The starting design is an antibody Fv modelled against a head decoration protein from Negativicutes, possibly a single domain of it.

Target: MIRQTINGVQYDILLGGPETPVLTQNVMIASGENLKRGALMKKDTDKYSQVGTGDEAVAVLADDVDATSKDTMATVYIQGRFHREGLSVKSGDTVAAHEDELRKLGMYVTSIKK

Starting design: VH: QVQLVQSGAEVKKPGSSVKVSCKASGGSFSWSVVSWVRQAPGQGLEWMGRIIPIIDIANYAQKFQGRVTITADKSTSTAYMELSSLRSEDTAVYYCARRDDENPSAYPYRALHVWGQGTAVTVSS VL: DIQMTQSPSSLSASVGDRVTITCRASQSIDNILSWYQQKPGKAPKLLIYAADALDSGVPSRFSGSGSGTDFTLTITSLQPEDFATYYCQQGYSLPYTFGQGTKVEIK

In silico complex, binder last:
Amino acid sequence: MIRQTINGVQYDILLGGPETPVLTQNVMIASGENLKRGALMKKDTDKYSQVGTGDEAVAVLADDVDATSKDTMATVYIQGRFHREGLSVKSGDTVAAHEDELRKLGMYVTSIKK
Amino acid sequence: QVQLVQSGAEVKKPGSSVKVSCKASGGSFSWSVVSWVRQAPGQGLEWMGRIIPIIDIANYAQKFQGRVTITADKSTSTAYMELSSLRSEDTAVYYCARRDDENPSAYPYRALHVWGQGTAVTVSS
Amino acid sequence: DIQMTQSPSSLSASVGDRVTITCRASQSIDNILSWYQQKPGKAPKLLIYAADALDSGVPSRFSGSGSGTDFTLTITSLQPEDFATYYCQQGYSLPYTFGQGTKVEIK
Repeated sequence: MIRQTINGVQYDILLGGPETPVLTQNVMIASGENLKRGALMKKDTDKYSQVGTGDEAVAVLADDVDATSKDTMATVYIQGRFHREGLSVKSGDTVAAHEDELRKLGMYVTSIKK
Repeated sequence: QVQLVQSGAEVKKPGSSVKVSCKASGGSFSWSVVSWVRQAPGQGLEWMGRIIPIIDIANYAQKFQGRVTITADKSTSTAYMELSSLRSEDTAVYYCARRDDENPSAYPYRALHVWGQGTAVTVSS
Repeated sequence: DIQMTQSPSSLSASVGDRVTITCRASQSIDNILSWYQQKPGKAPKLLIYAADALDSGVPSRFSGSGSGTDFTLTITSLQPEDFATYYCQQGYSLPYTFGQGTKVEIK
């Protein structure tokens, strides 16, 4: 992960600060997914994939993962503070639609402030 | 209103295991966070661990790591705590506890609003 | 692990007294501290979360203050039903931990 001021790009601004310690878990990403750090994740039975409209988000992807060809292990955050600008959902969906369910699990969404 | 009802008292021999149940009614069990807290006779409260049922992930205090297993059954809205290799020092009342569904603004503070009635476990030879 | 240390371990007081109980965390926990009341044979009852927010239905004679490492629970006019043991609990980081308790006894 690269930070910017930090790093480059918007996805490297995902972590919103140390006030809520992150907690990670290794999980199985369903085959067919190819995702970037900051994707909001749902769980279906025992596998994770990116949320779309109407899905319930339960985690934030910690690192890029290419599960195009097969189920692939990856790290997710299950607790922490995250900048809204570093989170992503499928086309047609919004991060705002998932903020309440993330908060229920200890994942808090903030905006980048100066 | 959420209620938590625990299984009944148990008497166990050293070296055995105990499994305590905690059935929830009201609220959303799957989206809850269920903690287990014990209290030995005349002693204070001791947090053992918690589970998040929707993702089926448990975290434990280091003291209990390797001896405690916390699980949840979403279909019956029941959490379980199993403590193995029991010793006389494990004699205690075991509580399940969770947050209040009606006050989401309190969630970041991890307060335990709703408690089960407690399950007395006695370990004696 | 964050150690929570309460003071005093016990105290004797009369109805109408002002009672102050302190809780010290071994590192900063911001304001992520809760207070519980427990009577013999009963489960604990949440009084205060976020260091100073009264839970619903808790009498206004209870108050909390502090942030960082030093926290205080105050009962401004002790009532007969307030004789109990009080616990602080940090929710800042796993494992969540309780203070050892403060027993408030009738004088």

Residues are numbered sequentially along each chain, not by an antibody convention. The heavy chain supplies most of the interface: CDR-H1 and CDR-H2 cover the target's Val58, Ile78 and Leu105, while CDR-H3 reaches its Lys104 and Tyr108. Light-chain CDR-L3 rests on the target's Pro21 and Leu23. All structures and effects on binding here are computed estimates, and none has been measured. Each mutant is built on, and compared with, the best design so far, called the working design.

What does heavy-chain I54W with light-chain Y92F do? Ile54 packs against target Leu105, and Tyr92 against target Pro21.

Prediction: Affinity falls sharply, and the model cannot place the mutant reliably. Tryptophan may be too bulky beside Leu105, though the lost tyrosine hydroxyl could also matter.

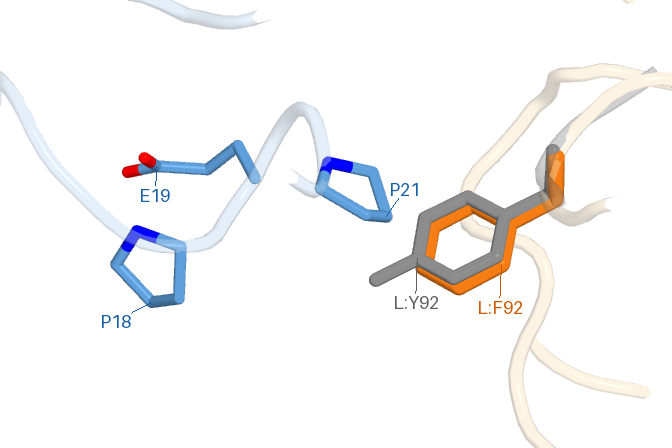
Light-chain Y92F, overlaid on the earlier pose near target Pro18, Glu19 and Pro21, with the old side chain gray, the new one orange and the target blue. These views use one predicted model apiece and draw its polar contacts as dashes; the text goes by what most predictions agree on, which may be fewer bonds.

How does heavy-chain I55Y/P108M fare? Ile55 lies against target Val58 and Ile78 and makes a backbone hydrogen bond with target Lys43. Pro108 rests on target Tyr108.

Prediction: Affinity drops steeply, with no dependable pose. A long aromatic may not fit isoleucine's space, and methionine gives up proline's hold on the loop's shape.

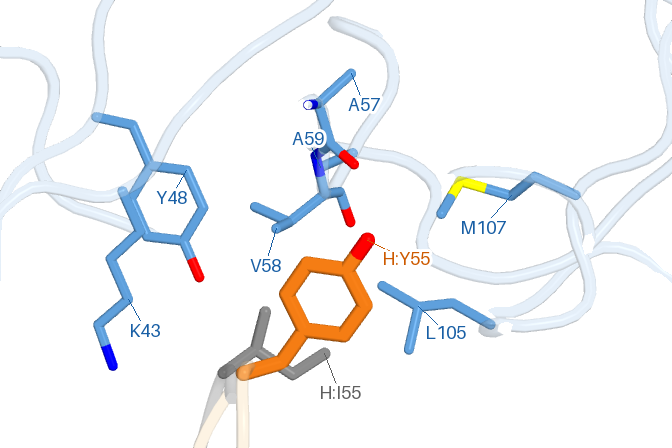
Heavy-chain I55Y, overlaid on the earlier pose near target Lys43, Val58 and Leu105.

What follows from heavy-chain I57L/R110K? Ile57 contacts target Gln25 and Ile78, while Arg110 grazes target Thr20, Gln79 and Tyr108.

Prediction: Affinity falls, and the placement becomes uncertain. Both mutations preserve chemical character, so isoleucine's branching or arginine's reach may count.

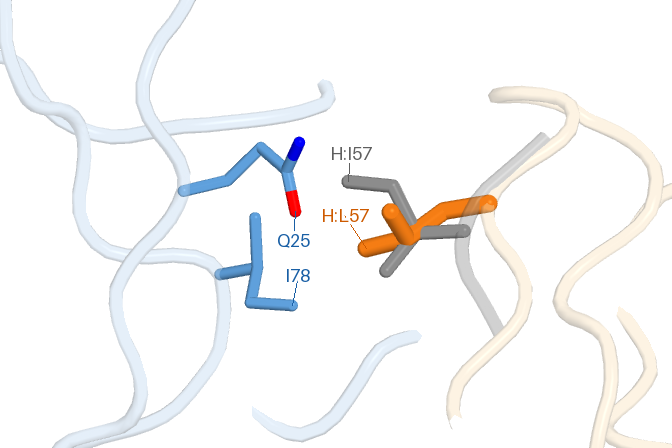
Heavy-chain I57L beside target Gln25 and Ile78.

What about heavy-chain I55Y/R99P? Ile55 sits on target Val58 and Ile78. Arg99 lies along target Lys104 and hydrogen-bonds to its backbone.

Prediction: A large fall in affinity comes with an unresolved pose. Proline cannot donate that hydrogen bond, but I55Y has now appeared in two weaker mutants, so either could be responsible.

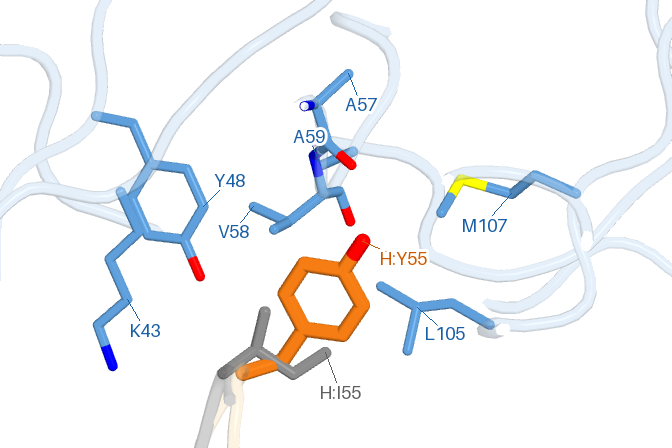
Heavy-chain I55Y, overlaid on the earlier pose among target Lys43, Tyr48 and Val58.

How does heavy-chain Y107F with light-chain Y92D compare? These tyrosines pack on target Lys104 and Pro21, respectively.

Prediction: Affinity is much lower, and no convincing complex forms in the model. Aspartate removes a ring from Pro21 and brings negative charge near target Glu19, plausibly a greater disturbance than losing the hydroxyl at 107.

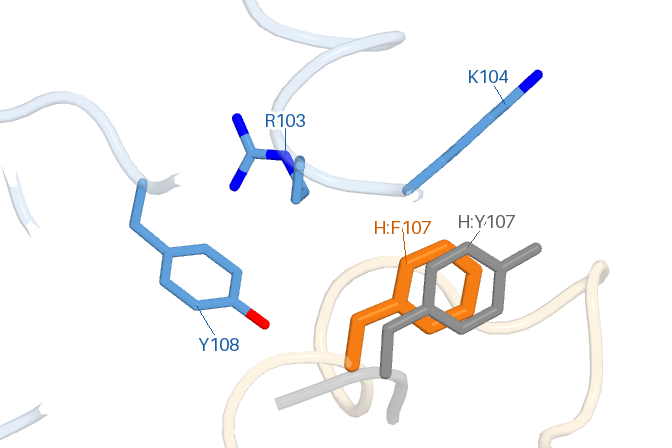
Heavy-chain Y107F beside target Arg103, Lys104 and Tyr108.

What happens with heavy-chain W31G/N59Q? Trp31 spans target Glu56, Val58, Glu101, Lys104 and Leu105, whereas Asn59 only brushes target Leu23.

Prediction: Affinity plunges, leaving no trustworthy pose. Stripping away the broad indole ring is the likelier cause, although it is not tested alone.

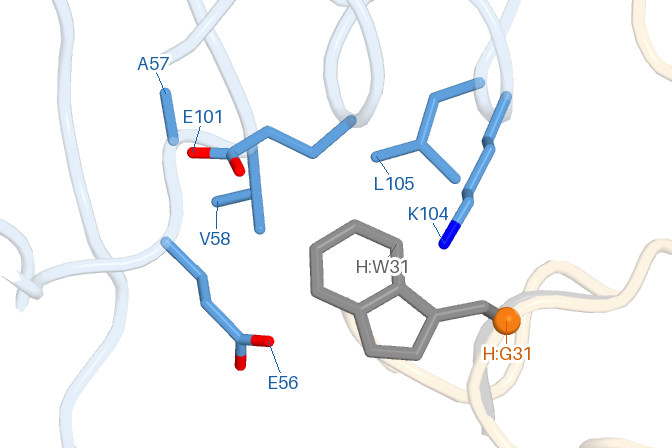
Heavy-chain W31G, overlaid on the earlier pose near target Val58, Lys104 and Leu105.

What does heavy-chain W31H with light-chain Y92M do? Trp31 covers the patch around target Leu105, and Tyr92 covers target Pro21.

Prediction: Affinity falls a long way, and the docking is unreliable. Histidine is smaller and more polar than tryptophan, and methionine has no flat face for proline, so both sites may lose packing.

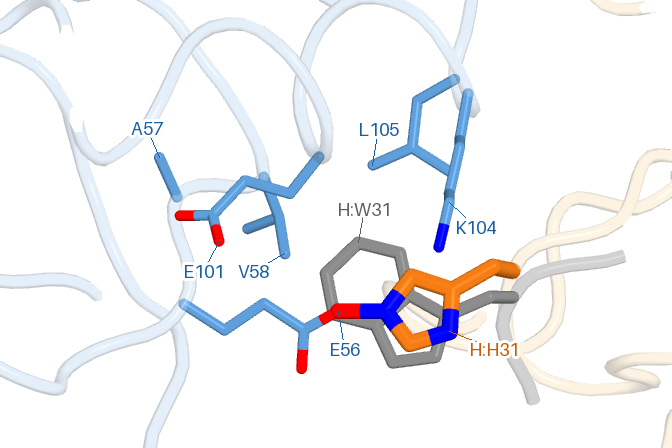
Heavy-chain W31H beside target Val58, Glu101, Lys104 and Leu105.

How does light-chain Y92A/Y96R fare? Tyr92 leans on target Pro21, and Tyr96 just reaches target Gln79.

Prediction: There is a steep fall in affinity and no settled pose. Alanine probably leaves Pro21 uncovered, and arginine adds a charge that may be poorly accommodated.

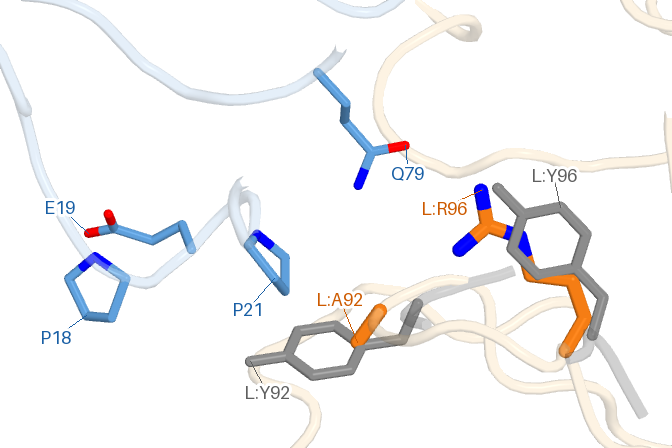
Light-chain Y92A/Y96R with target Pro18, Glu19, Pro21 and Gln79.

What follows from heavy-chain Y107S with light-chain Y92F? The original rings lie against target Lys104 and Pro21, respectively.

Prediction: Affinity falls, with the binding position in doubt. Serine is probably too short to cover the lysine's hydrocarbon stem. Y92F accompanies a loss again, so that hydroxyl may also matter.

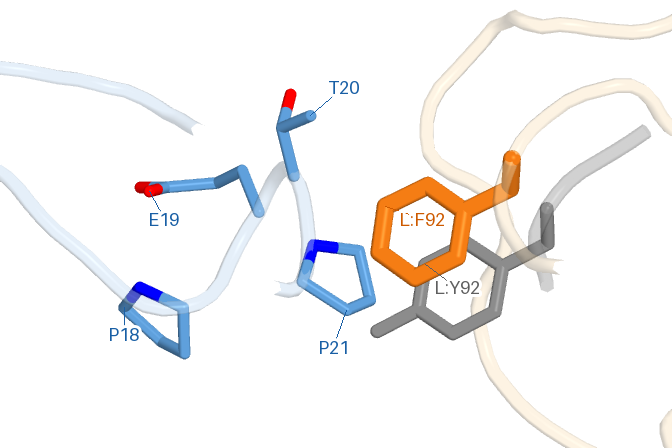
Light-chain Y92F beside target Pro18, Glu19, Thr20 and Pro21.

What about heavy-chain N59D with light-chain D30N? Asn59 skims target Leu23, and Asp30 skims target Glu19.

Prediction: Affinity goes down, and the model is unsure of the pose. Such marginal contacts do not explain the loss.

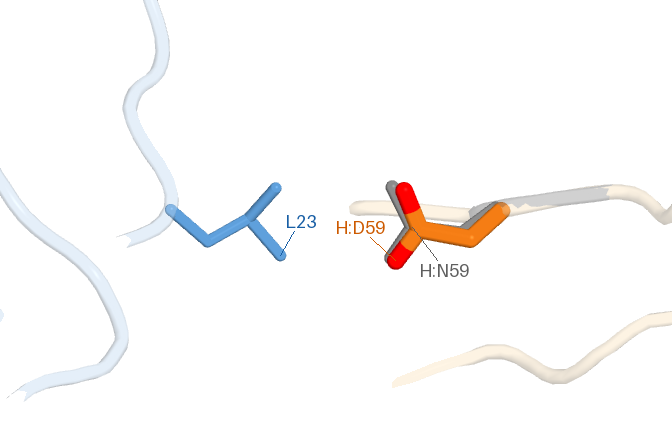
Heavy-chain N59D, overlaid on the earlier pose next to target Leu23.

How does heavy-chain R50K with light-chain L94Y compare? Arg50 lightly touches target Leu23 and Gln79, and Leu94 packs on that same leucine.

Prediction: Affinity falls heavily, without a credible pose. Changing two neighbours of Leu23 together may upset the fit there, but their shares cannot be separated.

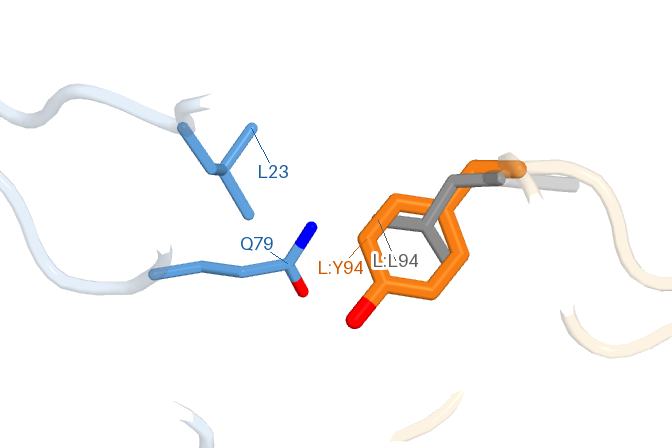
Light-chain L94Y, overlaid on the earlier pose near target Leu23 and Gln79.

What happens with heavy-chain P108E and light-chain Y96D? Pro108 sits against target Tyr108, and Tyr96 grazes target Gln79.

Prediction: Affinity rises, and this mutant becomes the working design, with both mutations carried forward. Glu108 keeps the packing on target Tyr108, adds a backbone hydrogen bond with it and forms a salt bridge with target Arg81. Asp96 makes no lasting target contact. The new charge pair is the likely source of the gain, though an indirect effect of Asp96 remains possible.

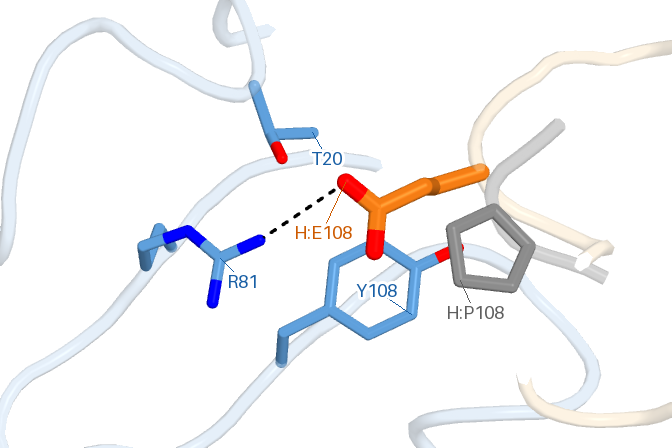
Heavy-chain P108E with target Thr20, Arg81 and Tyr108.

What does heavy-chain I54W/E108I do? Ile54 touches target Leu105, while Glu108 pairs with target Arg81 and lies on target Tyr108.

Prediction: Affinity drops far below that of the working design, and the pose is no longer dependable. Isoleucine cannot form the salt bridge, and tryptophan may again crowd position 54.

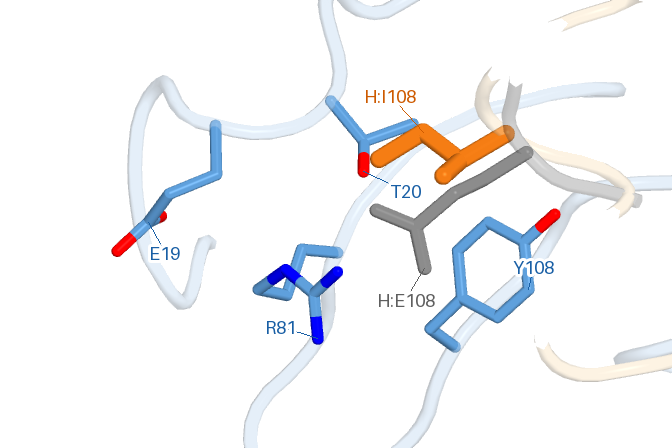
Heavy-chain E108I, overlaid on the earlier pose near target Arg81 and Tyr108.

How does heavy-chain N59F/E108Y fare? Asn59 now brushes target Gln25, and Glu108 engages target Arg81 and Tyr108.

Prediction: Affinity falls greatly, with no clear placement. Tyrosine lacks the negative charge that suits Arg81, and the added bulk at 59 may contribute.

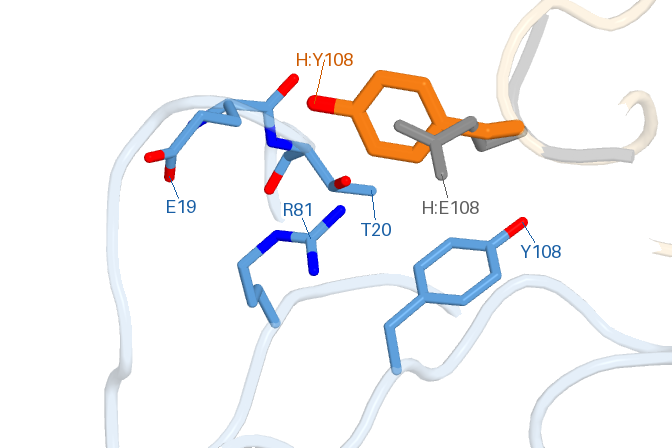
Heavy-chain E108Y, overlaid on the earlier pose near target Glu19, Arg81 and Tyr108.

What follows from light-chain Y92R/L94Y? Tyr92 packs on target Pro21, and Leu94 on target Leu23.

Prediction: Affinity falls. Arg92 hydrogen-bonds to the backbone of target Pro18 and lies against target Glu19 and Pro21, while Tyr94 still meets Leu23. These added contacts do not explain a loss. Arginine's flexibility or the extra bulk at 94 may carry a cost.

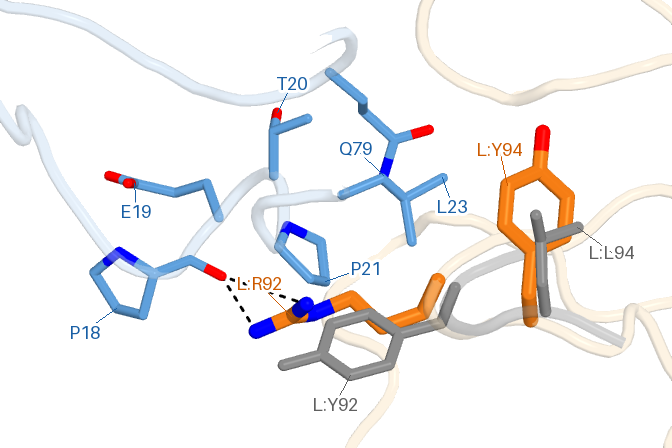
Light-chain Y92R/L94Y with target Pro18, Glu19, Pro21 and Leu23.

What about heavy-chain W31R/R99P? Trp31 covers target Val58, Lys104 and Leu105 along with target Glu56 and Glu101, and Arg99 bonds to the Lys104 backbone.

Prediction: Affinity sinks sharply, and the model finds no reliable arrangement. Arginine might suit the glutamates but probably cannot replace the indole's packing, and proline removes another hold on Lys104.

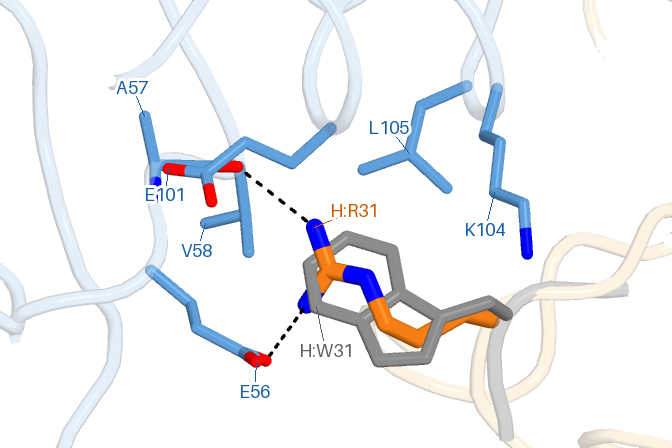
Heavy-chain W31R among target Glu56, Val58, Glu101 and Lys104.

How does light-chain D30H/L94I compare? Asp30 grazes target Pro18 and Glu19, and Leu94 rests on target Leu23.

Prediction: Affinity rises sharply, and both mutations enter the working design. His30 packs against Glu19, while Ile94 keeps only a faint contact with Leu23. Histidine may help by removing charge repulsion and offering a ring to pack with. The earlier D30N also removed that charge, yet its mutant with heavy-chain N59D lost predicted affinity, so neutrality may not be enough. Ile94 could also help by reshaping its loop.

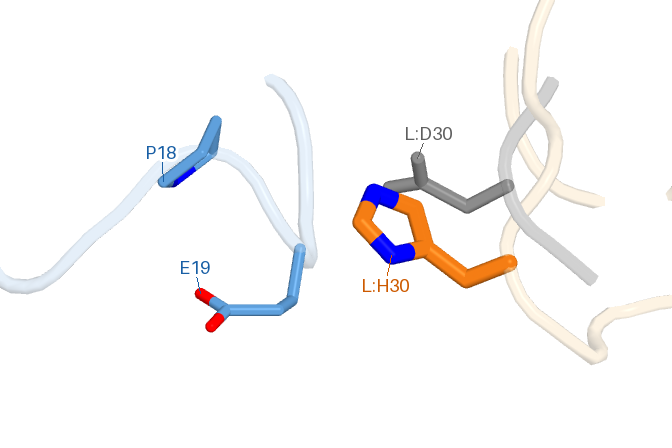
Light-chain D30H beside target Pro18 and Glu19.

This mutant is the best design overall, combining heavy-chain P108E with light-chain D30H/L94I/Y96D. Its predicted affinity is far above the start's, and its interface is modelled with moderate confidence.

Final design: VH: QVQLVQSGAEVKKPGSSVKVSCKASGGSFSWSVVSWVRQAPGQGLEWMGRIIPIIDIANYAQKFQGRVTITADKSTSTAYMELSSLRSEDTAVYYCARRDDENPSAYEYRALHVWGQGTAVTVSS VL: DIQMTQSPSSLSASVGDRVTITCRASQSIHNILSWYQQKPGKAPKLLIYAADALDSGVPSRFSGSGSGTDFTLTITSLQPEDFATYYCQQGYSIPDTFGQGTKVEIK

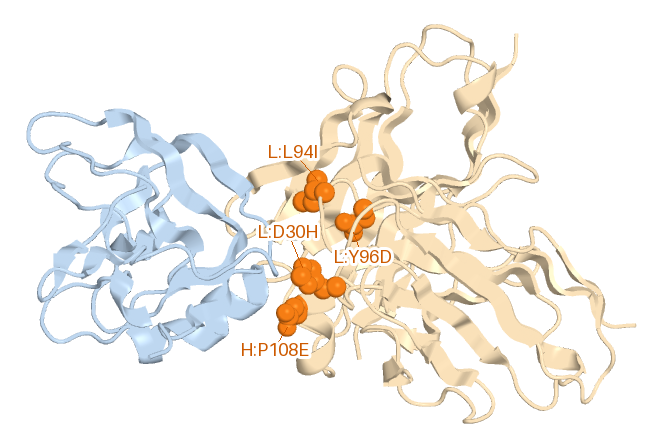
The final complex, with the target pale blue, the binder pale orange and side chains that differ from the start as orange spheres.

The predictions favor a broad aromatic, heavy-chain Trp31, over the target's Val58, Lys104 and Leu105. Beside it, compact heavy-chain isoleucines at 54, 55 and 57 cover target Leu105, Val58 and Ile78. Heavy-chain Arg99 and Tyr107 hold target Lys104 by hydrogen bonding and packing. Target Arg81 appears to want an acidic partner, heavy-chain Glu108, and in the final model heavy-chain Arg110 hydrogen-bonds to target Gln79.

On the light-chain side, the predictions favor His30 against target Glu19 and an aliphatic residue at 94. They also favor keeping Tyr92, which ends up packing on target Glu19 and Pro21 and hydrogen-bonding to the Pro18 backbone. They argue against replacing heavy-chain Trp31, large aromatics at heavy-chain 54 or 55 or light-chain 94, proline at heavy-chain 99, hydrophobic replacements for heavy-chain Glu108 and acids near target Glu19. Because every mutant carries a pair of mutations, each preference at a single position remains an inference.